# Design review: a minibinder against a chorismate mutase domain

## The starting design and how it sits

The starting design is a helical minibinder of 78 residues. Its target is a chorismate mutase domain-containing protein from the Terrabacteria group, and the sequence used may be just one domain of that protein.

Target sequence: MNLDELRAEIDRIDKDMMELFKKRMHVSFLIGQYKKEHQLPVLDLKRESELLEKRKQALHDDGLWPLYKEFIQEVMRLSKVNQQ

Starting design: SREEQDRLDEGVLDLIQIARRDVDRWSAADLEFALKEARRIFRTTKSPRQRRRAREFLRFLYRNAPAVRRRAAAKAAQ

A model of the two together, with the target as the first chain:
């Protein structure tokens, strides 16, 4: 498989990731509205830490985990920005 | 377990480090939750490293608390 073909495959994956990101941010916005209505903090750090532990176990890839952790923590940060 | 709790607390400290990048968007409730968690870790951890991290976060929160609270009061008055 040549470089152009590999880049095209990344482009296809990126389209799927973009659609999932939109869906995730929409849900995050709705959660943010719920939190505002119930005067709840956007930060729920204990729950988020528990989720990260679950994601580590679900990933089942110790080599990828350091990279995925950085990825998902930034997604979670942006999710909270969208709720604020 | 103690080992599980230590991992969860490290996760909380990592998340605080990321979240403070957006402290100027925090609500008063966000501040109070972060204070509660940082204080809990500071009081209960047996790890000198986690205690140092929690102390540094508490200093950050105390330094930023007046601004967060002023913004919250200003929004409530609108």
């Amino acid at each position: 498989m040549n470089l152009d073909e590999l880049r095209a495959e990344i482009d296809r994956i990126d389209k799927d990731m973009m659609e999932l990101f939109k869906k995730r941010m929409h849900v995050s916005f709705l959660i943010g509205q719920y939190k505002k209505e119930h005067q709840l903090p956007v930060l729920d750090l204990k729950r988020e830490s528990e989720l990260l532990e679950k994601r580590k176990q679900a990933l089942h890839d110790d080599g990828l985990w350091p990279l995925y952790k950085e990825f998902i923590q930034e997604v979670m940060r942006l999710s909270k920005v969208n709720q604020q | 377990s103690r080992e599980e709790q230590d991992r969860l607390d490290e996760g909380v400290l990592d998340l605080i480090q990321i979240a403070r990048r957006d402290v100027d968007r925090w609500s008063a409730a966000d501040l109070e939750f972060a204070l509660k968690e940082a204080r809990r870790i500071f009081r209960t951890t047996k790890s000198p490293r986690q205690r140092r991290r929690a102390r540094e976060f508490l200093r950050f929160l105390y330094r930023n608390a007046p601004a967060v609270r002023r913004r919250a009061a200003a929004k409530a008055a609108q």

All structures and outcomes here come from a structural model, so they are plausible predictions that no measurement has confirmed.

The binder's first helix lies across a helical face of the target. Binder Arg7, Asp14, Arg21 and Asp22 form salt bridges with target Glu53, Lys69, Glu74 and Arg77, respectively. Among these charges, binder Val12 and Ile16 rest on target Leu45, while binder Leu15 sits against target Glu48, Ser49 and Leu52.

After this helix, binder Trp26 covers Leu43 in a target loop running from Gln39 to Asp44. The binder's second helix follows that loop, presenting Ala29, Asp30 and Phe33. Each mutant is made from, and compared with, the best design so far, called the incumbent.

## Polar sites on the target's helix and loop

Glutamate in place of binder Arg7 is inferior to the incumbent by the score. The arginine pairs with target Glu53, whereas the mutant cannot be placed reliably on the target. The substitution would put one carboxylate beside another, so repulsion is a likely cause.

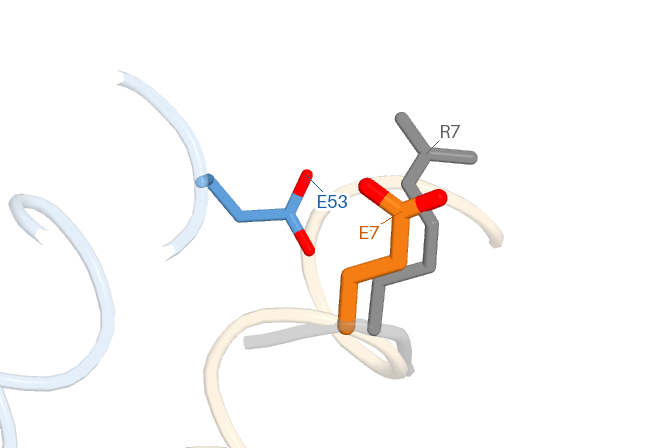
Glutamate (orange) in place of binder Arg7 (gray), with the mutant overlaid on the earlier pose and target Glu53 in blue. In every panel, a dashed line is a polar contact in that particular model; the description keeps to bonds found in a majority of the models.

With asparagine in place of binder Asp30, the design is expected to be a weaker binder. The aspartate lies against target Pro41, Val42 and Leu43 and hydrogen bonds to the backbone of Val42 and Leu43. The mutant's binding mode is uncertain. Asparagine keeps the size but loses the charge and trades an acceptor oxygen for a donor group, probably a poorer match for backbone NH groups.

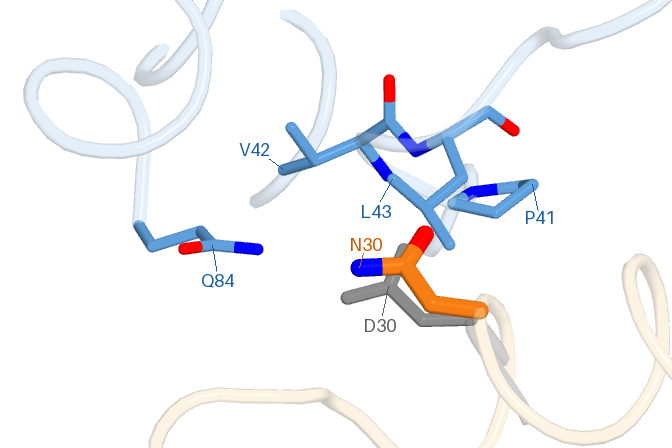
Asparagine in place of binder Asp30, overlaid on the earlier pose, with target Pro41, Val42, Leu43 and Gln84.

Lysine in place of binder Gly11 gives an inferior score. The glycine only grazes target Ser49, and with lysine the model finds no convincing arrangement of the complex. A long side chain may not fit where the helices pass so closely.

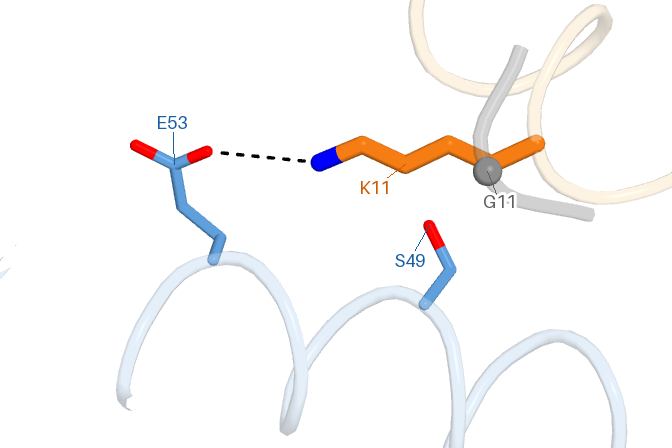
Lysine in place of binder Gly11, with target Ser49 and Glu53.

Leucine in place of binder Ala29 is superior by the score. Alanine reaches only target Pro41, while leucine also lies against target Gln39 and Leu40. The larger aliphatic side chain plausibly helps by burying more of the loop. Leu29 is carried forward in the new incumbent.

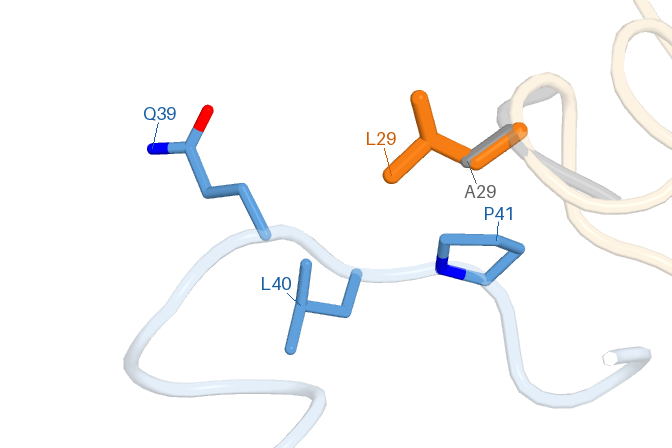
Leucine in place of binder Ala29, with target Gln39, Leu40 and Pro41.

## Along the binder's first helix

Phenylalanine in place of binder Leu15 leaves the score about level. The ring keeps leucine's contacts with target Glu48, Ser49 and Leu52 and extends to target Gln73 and Met76. Elsewhere, binder Glu37 comes to rest on target Leu45. The site appears to have room for a larger hydrophobic residue, but the added contact brings no clear benefit, and Leu15 stays.

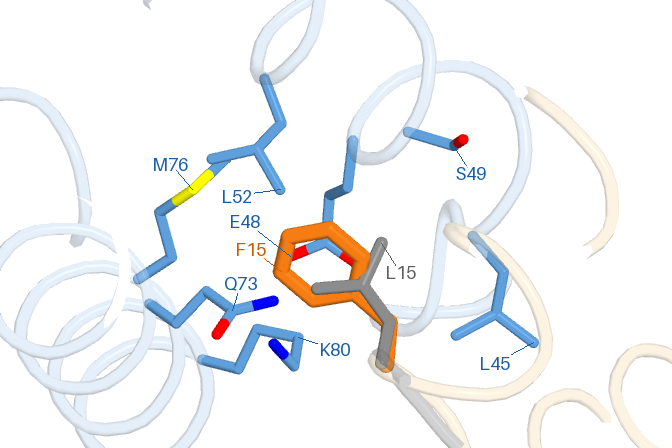
Phenylalanine in place of binder Leu15, with target residues including Glu48, Ser49, Leu52, Gln73 and Met76.

Glutamine in place of binder Arg7 is expected to bind about as well as the incumbent. The salt bridge to target Glu53 gives way to glancing contact with target Ser49 and Glu53. Since a neutral residue is tolerated, the earlier glutamate probably suffers from its negative charge more than from the missing bridge. Arg7 is retained.

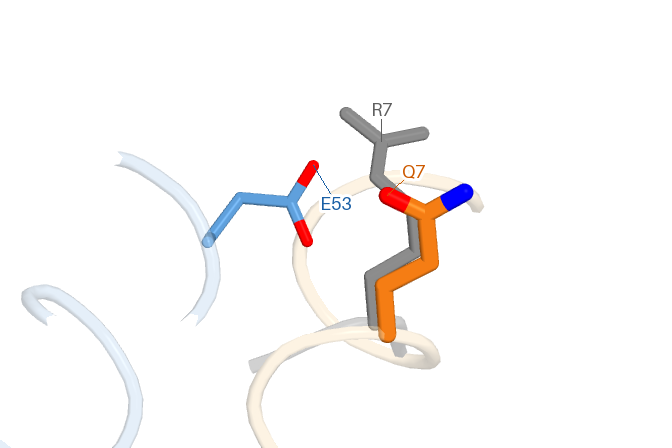
Glutamine in place of binder Arg7, with target Glu53.

A mutant with arginine in place of binder Leu15 is inferior by the score. Arginine gives up the packing against target Ser49 and Leu52, leans on target Leu45 and Glu48, forms a salt bridge with the latter and hydrogen bonds to target Gln73. It also comes near the positive charge of target Lys80. Binder Ala19 gains contact with target Leu43, but binder Ile18 and Arg25 lose target Gln73 and Gln84, respectively. The new polar bonds apparently do not repay the lost packing and the cost of a charge in this site.

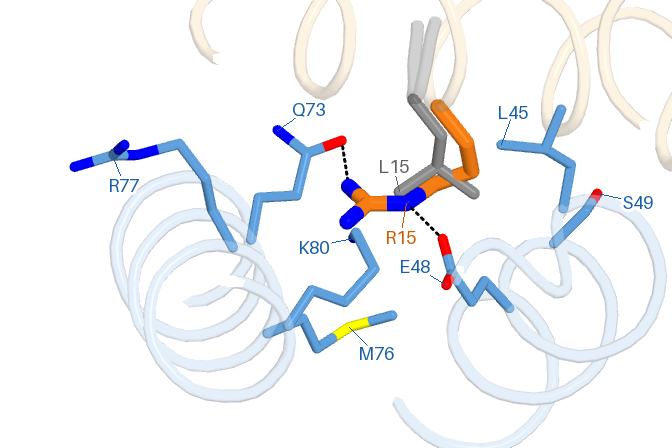
Arginine in place of binder Leu15, with target residues including Leu45, Glu48, Gln73 and Lys80.

## Around target Leu43

Histidine in place of binder Trp26 is expected to make a much weaker binder. Tryptophan covers target Leu43 from the loop between the binder's helices, and the mutant has no dependable docked position. The smaller, more polar ring probably cannot shield that leucine as the indole does, and it may also support the binder's own turn less well.

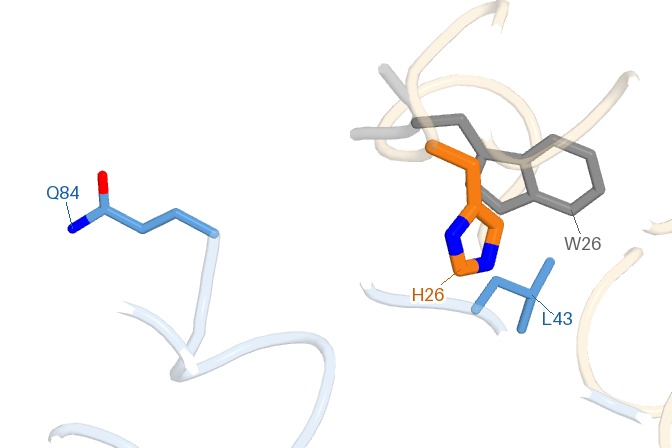
Histidine in place of binder Trp26, with target Leu43 and Gln84.

Isoleucine in place of binder Asp30 is far inferior by the score. Its side chain cannot make aspartate's hydrogen bonds to the backbone of target Val42 and Leu43, and the modelled complex becomes unreliable. Although the neighbouring target side chains are hydrophobic, the polar backbone seems to be what this position must satisfy.

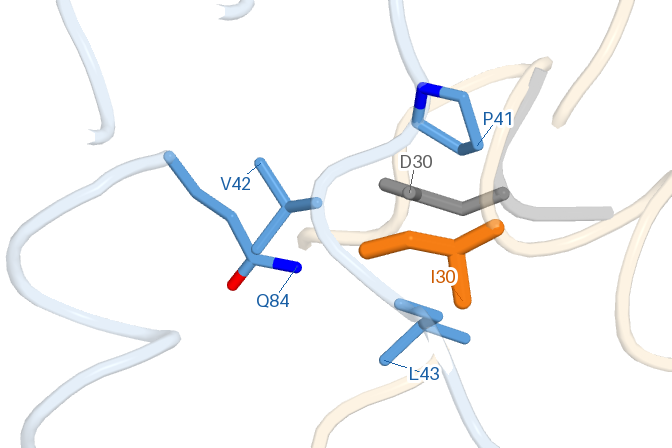
Isoleucine in place of binder Asp30, overlaid on the earlier pose, with target Pro41, Val42, Leu43 and Gln84.

## Aliphatic contacts on both helices

Asparagine in place of binder Leu15 is predicted to weaken binding. Leucine's packing against target Glu48, Ser49 and Leu52 is exchanged for a hydrogen bond to the backbone of target Leu45. Binder Val12 and Ala19 also pick up target Lys46 and Leu43, respectively. Taken with phenylalanine and arginine, this suggests that position 15 needs nonpolar bulk more than hydrogen bonding.

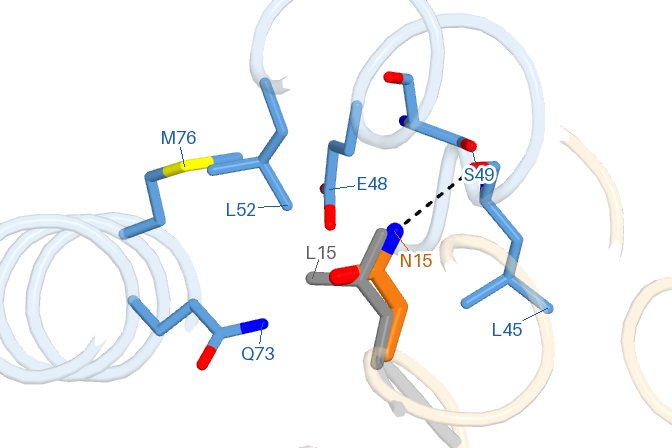
Asparagine in place of binder Leu15, with target residues including Leu45, Glu48, Ser49 and Leu52.

By the score, tyrosine in place of binder Leu29 is inferior. Both side chains touch target Gln39, Leu40 and Pro41, so the contacts do not explain the difference. The rigid ring may simply fit the loop less closely.

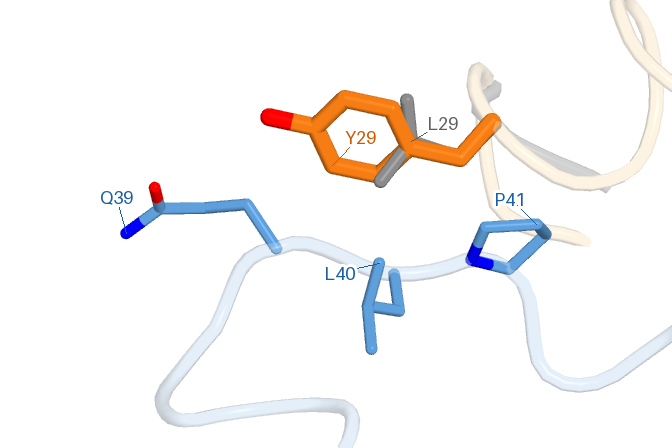
Tyrosine in place of binder Leu29, with target Gln39, Leu40 and Pro41.

Isoleucine in place of binder Val12 scores on a par with the incumbent. It keeps valine's contact with target Leu45 and adds target Lys46. An extra carbon against a flexible lysine probably buries little more surface, and Val12 remains.

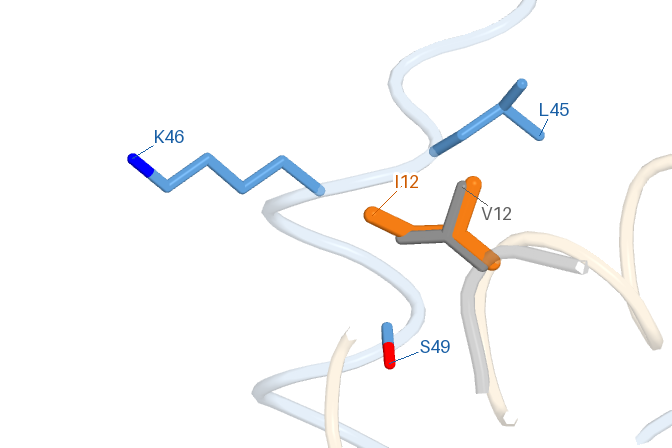
Isoleucine in place of binder Val12, with target Leu45, Lys46 and Ser49.

## The third helix, away from the contact surface

Histidine in place of binder Phe57 is expected to give a stronger binder. Neither residue makes lasting contact with the target, so the interface offers no direct explanation. An effect on how the binder's helices sit together is possible. This mutant, carrying Leu29 and His57, becomes the incumbent.

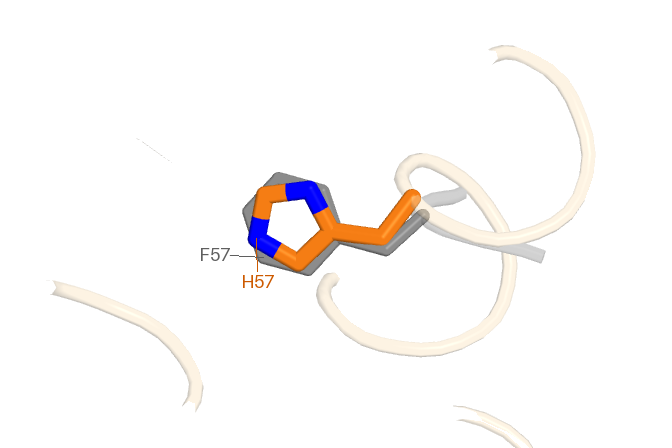
Histidine in place of binder Phe57, with no target residue near enough to be drawn.

## The target's loop and C-terminal end

Tyrosine in place of binder Leu29, now alongside His57, is inferior by the score. This time the ring touches target Gln39 and Pro41 but loses leucine's contact with target Leu40. The same outcome in both backgrounds supports the idea that leucine's shape suits this loop better.

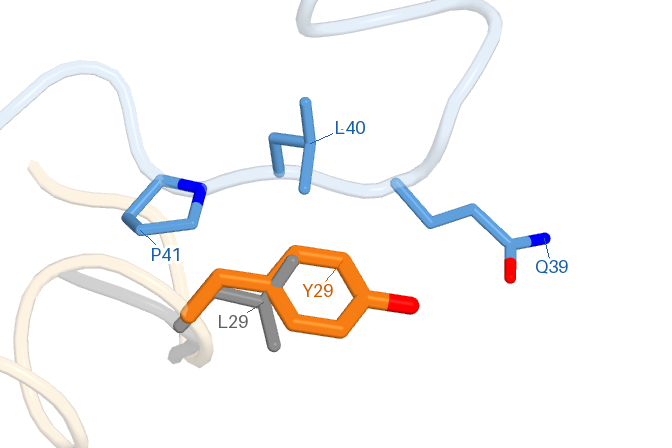
Tyrosine in place of binder Leu29, shown beside target Gln39, Leu40 and Pro41.

Glutamate in place of binder Phe33 is far superior by the score. Phenylalanine lies against target Pro41, Leu43, Asp44 and Leu45. Glutamate keeps all of that packing except with Asp44, and adds a hydrogen bond to the backbone of target Leu45. That leucine begins a helix, where backbone NH groups often lack partners and a negative charge is favorable. Capping the helix this way plausibly outweighs the nearby like charge of target Asp44. Glu33 joins Leu29 and His57 in the incumbent.

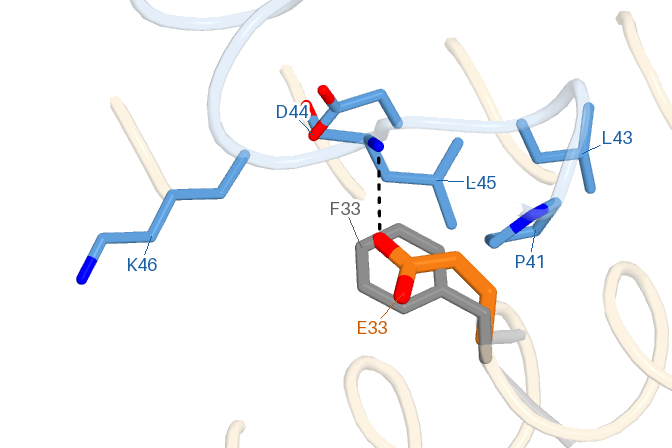
Glutamate in place of binder Phe33, with target Pro41, Leu43, Asp44, Leu45 and Lys46.

With glutamate in place of binder Asp30, the mutant is expected to be a far weaker binder. It still rests on target Val42 and Leu43 and bonds to the Val42 backbone, but the hydrogen bond to Leu43 is gone. Elsewhere, binder Arg40 approaches the like charge of target Lys46, and binder Arg25 loses target Gln84. The charge at position 30 is unchanged, so the extra length probably misplaces the carboxylate and shifts the surrounding interface.

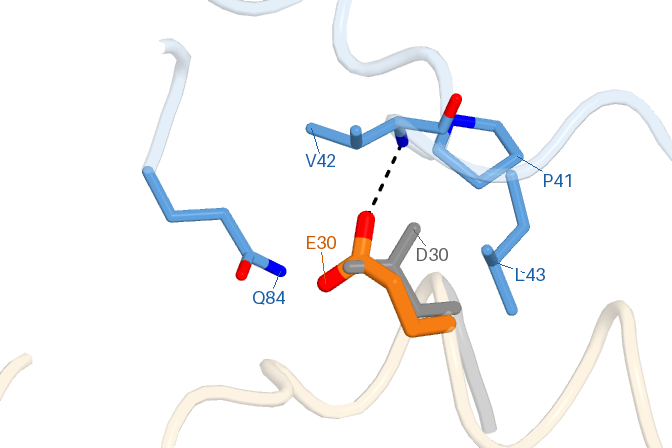
Glutamate in place of binder Asp30, with target Pro41, Val42, Leu43 and Gln84.

Lysine in place of binder Arg25 makes little difference to the score. Both residues lie along target Val81 and Gln84, which suggests that either long, basic side chain can supply this packing. The incumbent keeps Arg25.

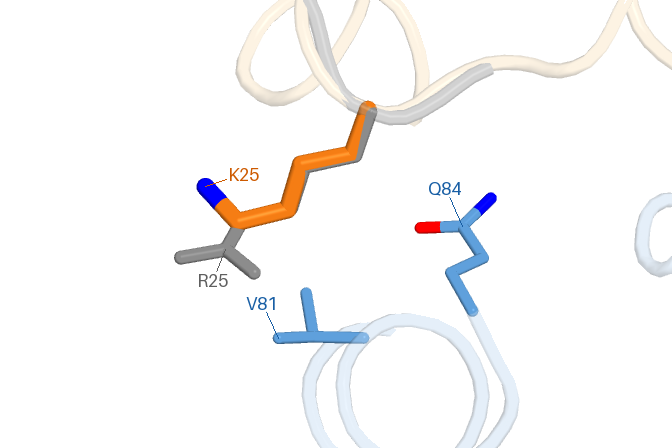
Lysine in place of binder Arg25, with target Val81 and Gln84.

## The interface as a whole

The best design has leucine in place of binder Ala29, glutamate in place of Phe33 and histidine in place of Phe57.

Final design: SREEQDRLDEGVLDLIQIARRDVDRWSALDLEEALKEARRIFRTTKSPRQRRRAREHLRFLYRNAPAVRRRAAAKAAQ

It is far superior to the starting design by the score, and its interface is predicted with confidence. The first helix keeps its original contacts, and binder Ala19 now meets target Leu43. On the second helix, binder Glu37 reaches target Leu45, while binder Asp30 no longer rests on target Pro41 but keeps its hydrogen bonds.

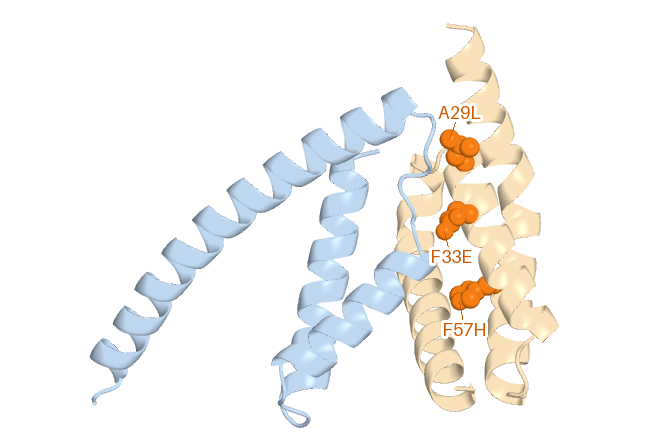
The final complex, with the target in pale blue, the binder in pale orange and the side chains that differ from the start as orange spheres.

The predictions favor, above all, a binder that offers well-placed carboxylates to the target's backbone between Val42 and Leu45. That means aspartate at binder position 30, where asparagine, isoleucine and even glutamate fall short, and glutamate at position 33. Around these they favor nonpolar cover: tryptophan at 26 over target Leu43, leucine at 29 along target Gln39 to Pro41, and leucine or phenylalanine at 15 against the helical face. Histidine is preferred to phenylalanine at binder position 57, for reasons the contacts do not show.

There is latitude elsewhere in the binder, with arginine or glutamine at 7, valine or isoleucine at 12, and arginine or lysine at 25. The predictions argue against an acid at 7 facing target Glu53, lysine in the close approach at 11, polar or charged residues at 15, histidine at 26 and tyrosine at 29.